Tuning a nanobody against a polymerase beta nucleotidyltransferase domain

The target is a polymerase beta nucleotidyltransferase domain-containing protein from the Parcubacteria group.

Target sequence: MITNEQKNKIAEIAKRHKLALVVLFGSQATGHTHRRSDVDIGYVADKEIDYRENYEISMEMARIFKNPDVELVNIYNVAPDFKKQIADTGIVLYDGNESVFDLFKIHANRIYMETKSLRDYRLTYIKSFLQRYAQ

Starting nanobody, numbered sequentially along the chain: QVKLQQSGGGLVQPGGSLRLSCAASESLENFFLMGWYRQAPGNQRELVATIGFFGGINYADSVKGRFTISRDNAKNTVYLQMNNLEPGDTAVYYCNLRRQSPSGGSEDYWGQGTQVTVSS

In silico complex, binder last:
């Protein structure tokens, strides 16, 4: 459960680093956690976030969640099926103009549908390969 | 293949203005980050300004209040309006457009570069 105090701190971080959207995803978003589960944080930014800034943000988030295992991910850079999973199950922690996540969901669904033929071809190839060698 | 054609630039006196353009061969709606970078001789390439997917804008501190990034989706063009130019703004300016790869990750496209020279 994310408190209002935690959300306020996350909003401060997002504004300072020019993040347009911050979402919680993965096991923490779905409630299927194990001991020492990572905190998976997705972002959309109005600038490039290099590896040093990514680390700085993850450390600030680790202090808020009191969990050293924070992973910070640019969710525009993830594969289409993963992007759609985040869109379907993610919990918004910060949204810069209250509409960025809705637009992200539209974008994620569009990319998922546009890439469907590639995923279907890949599945067909894997099935053919497995049938050939699964004698 | 995305092609970026840069135009504008040149020689200008301090206090002057220039407008840089970067025309893309496809819709700007295909890109999640668009921007301008610059590189002076002997220096690393540095950020100048960016526009995020949903229109949020970021400027480097050194150009805030003097430069304005914008886009025209009908023309598939990104602009950098540079006002009150200083000798320190002398550099080669590059546009960058970034989009999602269909298989995941990102694809970067860079313009050819445009020289801006500010001298008295």
């Amino acid at each position: 459960m994310i408190t209002n105090e935690q959300k306020n701190k996350i909003a401060e971080i997002a504004k300072r680093h020019k993040l347009a959207l911050v979402v919680l995803f993965g096991s923490q978003a779905t409630g299927h956690t194990h001991r020492r589960s990572d905190v998976d944080i997705g972002y959309v930014a109005d600038k490039e976030i290099d590896y040093r800034e990514n680390y700085e943000i993850s450390m600030e988030m680790a202090r808020i969640f009191k969990n050293p295992d924070v992973e910070l991910v640019n969710i525009y850079n993830v594969a289409p099926d993963f992007k759609k999973q985040i869109a379907d199950t993610g919990i918004v922690l910060y949204d810069g103009n209250e509409s960025v996540f809705d637009l992200f969901k539209i974008h994620a669904n569009r990319i998922y549908m546009e890439t469907k033929s590639l995923r279907d071809y890949r599945l067909t190839y894997i099935k053919s390969f497995l049938q050939r060698y699964a004698q | 293949q995305v092609k970026l054609q840069q135009s504008g630039g040149g020689l200008v006196q301090p206090g002057g203005s220039l407008r840089l353009s970067c025309a893309a061969s496809e819709s700007l709606e295909n890109f999640f980050l668009m921007g301008w970078y610059r590189q002076a001789p002997g220096n690393q390439r540095e950020l100048v300004a960016t526009i995020g997917f949903f229109g949020g804008i970021n400027y480097a501190d050194s150009v805030k209040g003097r430069f304005t990034i914008s886009r025209d989706n009908a023309k598939n063009t990104v602009y950098l309006q540079m006002n009150n130019l200083e000798p320190g703004d002398t550099a080669v300016y590059y546009c960058n457009l970034r989009r999602q790869s269909p298989s995941g990750g990102s694809e970067d496209y860079w313009g050819q570069g445009t020289q801006v020279t500010v001298s008295s």

All structures and binding effects here are computed predictions, and none has been measured.

The first candidate carries G56D in the nanobody's CDR2, and the modelled interface deteriorates. G56 only grazes the target's D46, and with aspartate in its place there is no reliable pose. A negative charge beside another is a plausible cause, as is the loss of glycine's backbone freedom. The starting design remains the reference, the best so far.

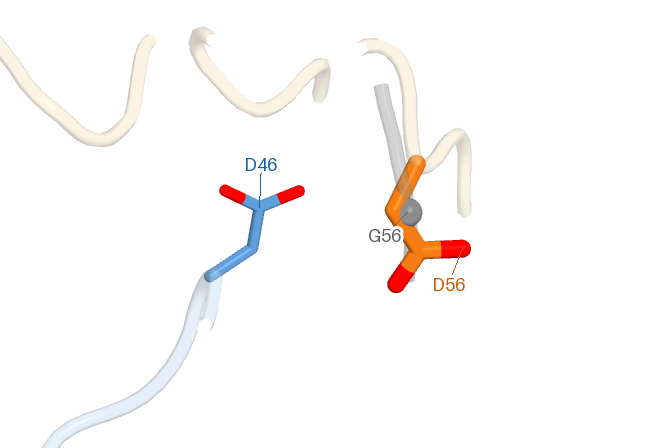
G56D beside the target's D46, with the old side chain in gray, the new one in orange and target residues in blue. Only one of the repeated predictions is pictured each time, with dashes for its possible hydrogen bonds; the discussion ignores those that don't recur across predictions.

F32P, in CDR1, comes out behind in the prediction. The phenylalanine rests against the target's Y76 and N77, while the proline version yields no dependable complex. Proline removes the aromatic surface and constrains the backbone, and either could matter.

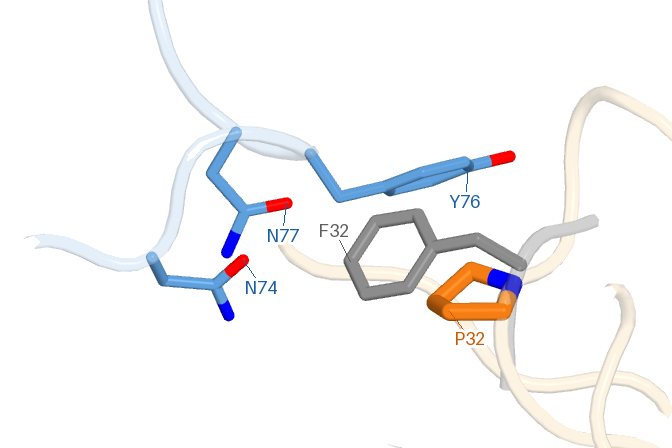
F32P with the target's N74, Y76 and N77.

Next door, L33D is predicted to bind more weakly. The leucine lies against the target's K47, and with aspartate the model cannot settle on a pose. An acid might seem a good partner for lysine, but this loop reads D46, K47, E48, so the new charge probably meets more repulsion than attraction.

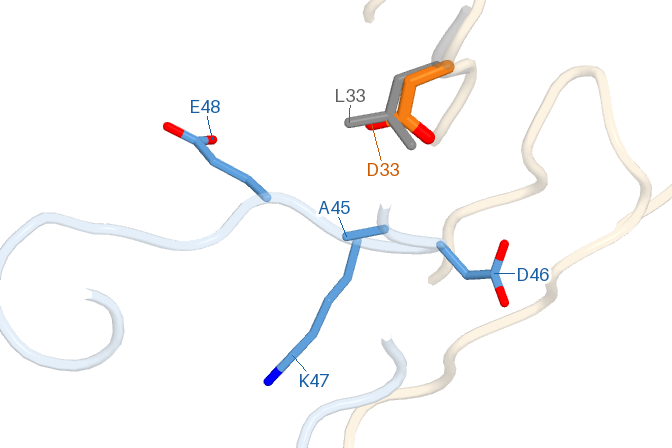
L33D, laid onto the earlier design's pose, with the target's A45, D46, K47 and E48.

With F32Y, the modelled interface improves. Tyrosine keeps the packing against the target's Y76 and N77 and adds a hydrogen bond to N77. A ring with a polar tip seems well matched to this pairing of an aromatic residue and an amide. This candidate becomes the reference.

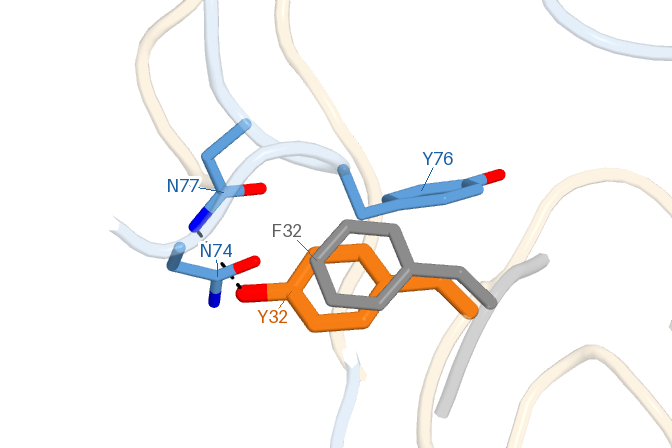
F32Y with the target's N74, Y76 and N77.

The candidate N30Y+G52S+I57T+R98K comes out ahead in the prediction. In CDR2, G52 only skimmed the target's A45 and D46, whereas serine sits against D46 and hydrogen-bonds to it. T57 lightly touches the target's K18 as well as the D46 that isoleucine brushed. In CDR1, Y30 just reaches the target's R110, where asparagine had no steady partner, and in CDR3, K98 preserves arginine's salt bridge to the target's E48.

Elsewhere, the nanobody's F54 gains packing on the target's Y76, while its F53 comes away from H107. The serine's new bond is an appealing explanation, but no swap can be credited alone. All four enter the reference.

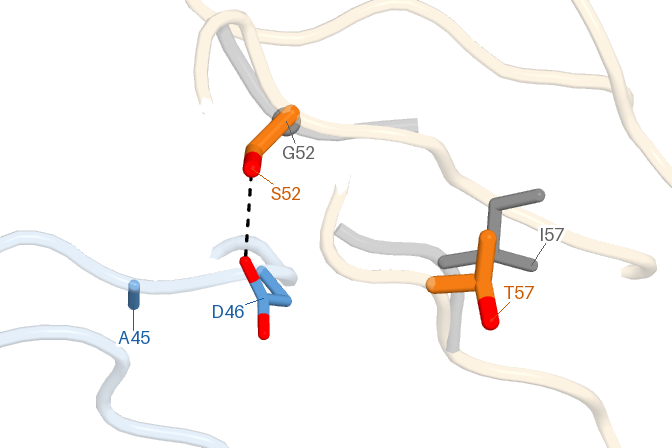
G52S and I57T with the target's A45 and D46.

S106L, in CDR3, leaves predicted binding about the same. Leucine packs against the target's N77, which serine hardly reached. The nanobody's Q100 also gains a hydrogen bond to the N77 backbone, and its F53 returns to the target's H107. However, the nanobody's Y32 and G105 lose their hydrogen bonds to N77, so gains and losses may cancel. The reference keeps its serine.

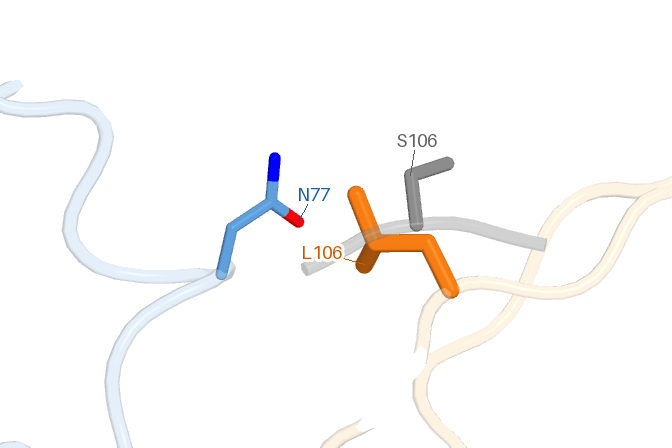
S106L with the target's N77.

Q100S, also in CDR3, is predicted to bind more tightly. Glutamine lies against the target's N77 and hydrogen-bonds to K83 and the V78 backbone. Serine keeps the K83 bond and reaches the backbone of Y76 instead, although the nanobody's Y32 stops packing on N77. A shorter polar side chain may fit this spot more comfortably, and the swap is carried forward.

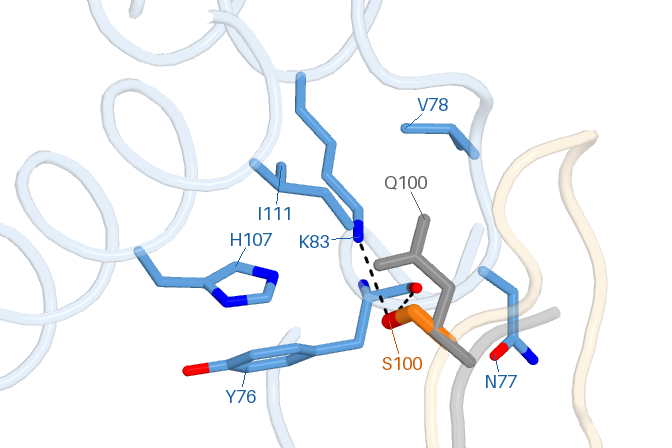
Q100S with the target's Y76, N77, V78, K83, H107 and I111.

For T57V+G105I, the modelled interface deteriorates. In the reference, the backbone of T57 hydrogen-bonds to the target's K18, and G105 makes a backbone-to-backbone bond with the target's N77. Valine merely brushes D46, and isoleucine finds no lasting partner. The nanobody's S100 also loses its bond to K83, though Y32 packs on N77 again. A bulky, branched residue may disturb CDR3 where glycine fitted, but the two effects cannot be separated. Neither swap is kept.

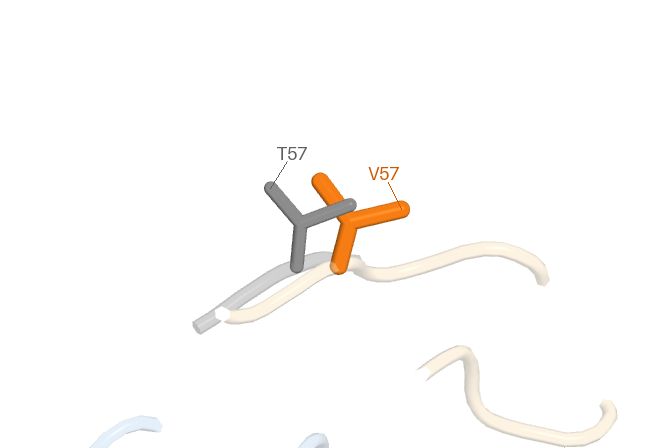
T57V, with no target residue close enough to be drawn.

The prediction puts S101G ahead. Serine at this CDR3 position has no steady contact, and glycine only grazes the target's I111, so the contacts do not explain the gain. Extra loop flexibility is one possibility. G101 joins the reference.

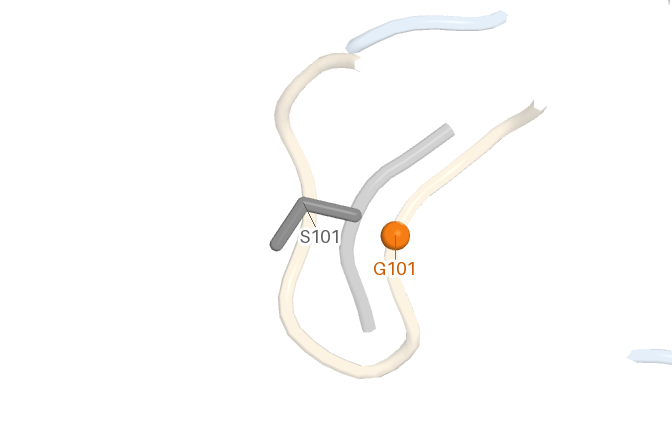
S101G, with no target residue close enough to be drawn.

With F53T+S100D, the nanobody is predicted to bind more tightly. Position 53 in CDR2 trades a faint touch on the target's L103 for one on Y76. S100, which by now hydrogen-bonds to the target's K83, H107 and Y76 backbone, gives way to an aspartate that packs against those same residues. It drops the backbone bond, keeps the H107 bond and forms a salt bridge with K83.

A short acid suits a site lined by lysine and histidine, making D100 the likelier contributor, though it is not tested without T53. Both swaps go into the reference.

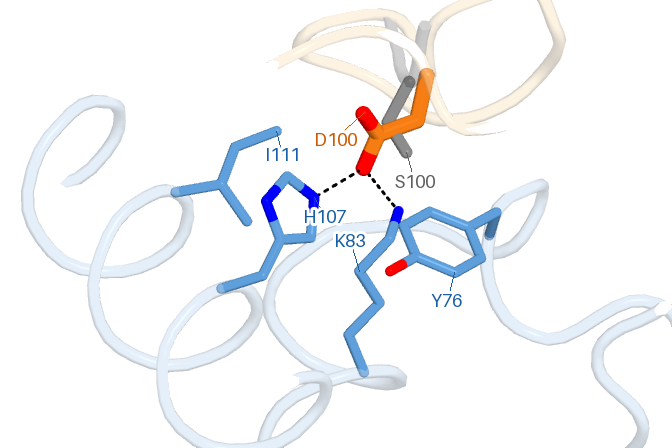
S100D with the target's Y76, K83, H107 and I111.

Y30E makes little difference to the prediction. The tyrosine now rests on the target's R110, while glutamate makes no consistent contact. Opposite charges nearby do not guarantee a salt bridge, and the tyrosine's packing appears to be worth little. The reference is unchanged.

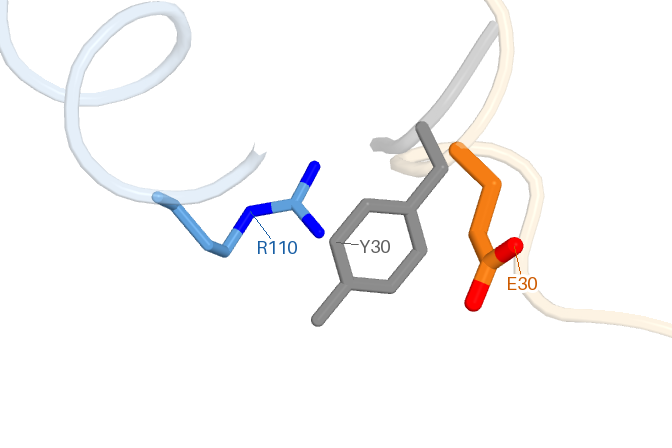
Y30E with the target's R110.

L33I+G101S falls behind in the prediction. Leucine now spans the target's D46, K47 and E48, but isoleucine covers only D46 and K47. Serine at 101 gives up glycine's light touch on the target's I111. Since that swap undoes an earlier gain, isoleucine cannot be singled out as the cause. The reference keeps L33 and G101.

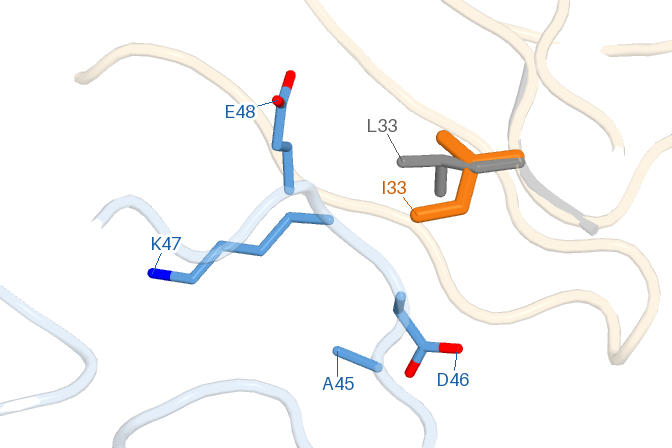
L33I with the target's A45, D46, K47 and E48.

T57R comes out about level in the prediction. The backbone hydrogen bond to the target's K18 disappears, and arginine only skims K18 and D46. This suggests that the bond is dispensable and the position fairly tolerant. Threonine stays.

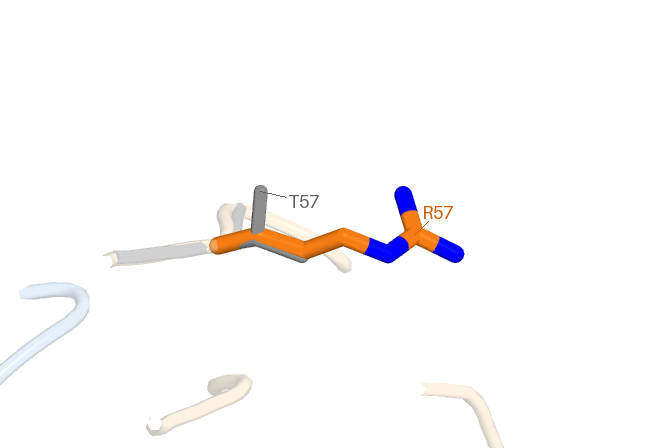
T57R, with no target residue close enough to be drawn.

L33R is predicted to bind far more weakly. Leucine's packing across the target's D46, K47 and E48 shrinks to K47 alone, while arginine adds a salt bridge to E48 and hydrogen bonds to the backbones of A45 and K47. Those attractive-looking contacts do not explain so large a drop. Since aspartate also fared poorly here, burying either charge may cost more than it returns. Leucine remains in the reference.

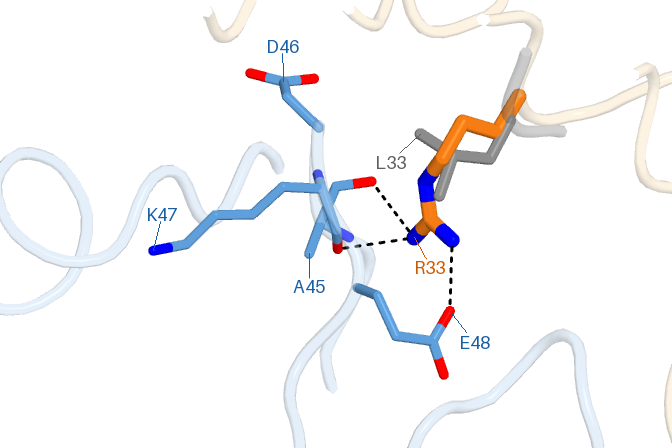
L33R with the target's A45, D46, K47 and E48.

With D100W, the modelled interface deteriorates. Tryptophan lies against the target's Y76, H107 and I111, and the nanobody's K98 gains packing on E48. But the salt bridge to K83 and the hydrogen bond to H107 are gone, and a large ring apparently cannot replace them. The swap is dropped.

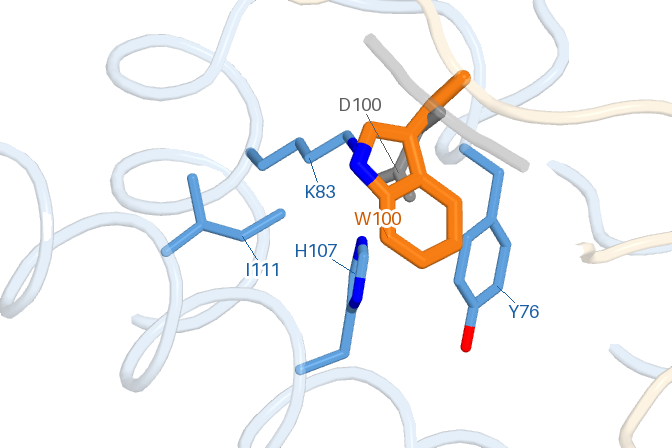
D100W with the target's Y76, K83, H107 and I111.

The best design overall is the reference reached with F53T+S100D. Relative to the start it carries N30Y+F32Y+G52S+F53T+I57T+R98K+Q100D+S101G, and it comes out far ahead in the prediction, with a confidently modelled interface.

Final nanobody: QVKLQQSGGGLVQPGGSLRLSCAASESLEYFYLMGWYRQAPGNQRELVATISTFGGTNYADSVKGRFTISRDNAKNTVYLQMNNLEPGDTAVYYCNLKRDGPSGGSEDYWGQGTQVTVSS

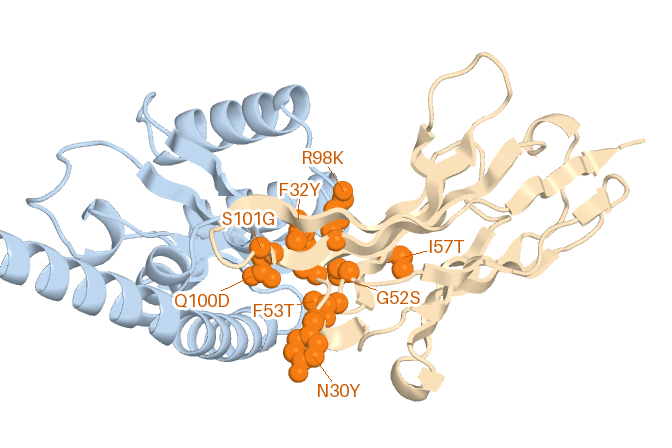
The final complex, with the target in pale blue, the nanobody in pale orange and side chains that differ from the start as orange spheres.

Against this target, the predictions favor a short polar residue at nanobody position 100, with aspartate facing the target's K83 and H107 in the best design. They favor tyrosine at 32, against the target's helical Y76 and N77, and leucine at 33, across its D46 to E48 loop. The same loop takes hydrogen bonds from the nanobody's T50 and S52, packing from N58 and a salt bridge from K98. The nanobody's F54 covers a hydrophobic patch formed by the target's V44, Y76, V100 and L103. These supporting residues are never varied alone, so their individual worth is uncertain.

Glycine is favored at nanobody positions 56 and 101, and more tentatively at 105, where the backbone bonds to the target's N77. Positions 30, 57 and 106 show some latitude. The predictions weigh against proline at 32, aspartate at 56, tryptophan at 100 and a charge of either sign at 33, even one that forms a salt bridge.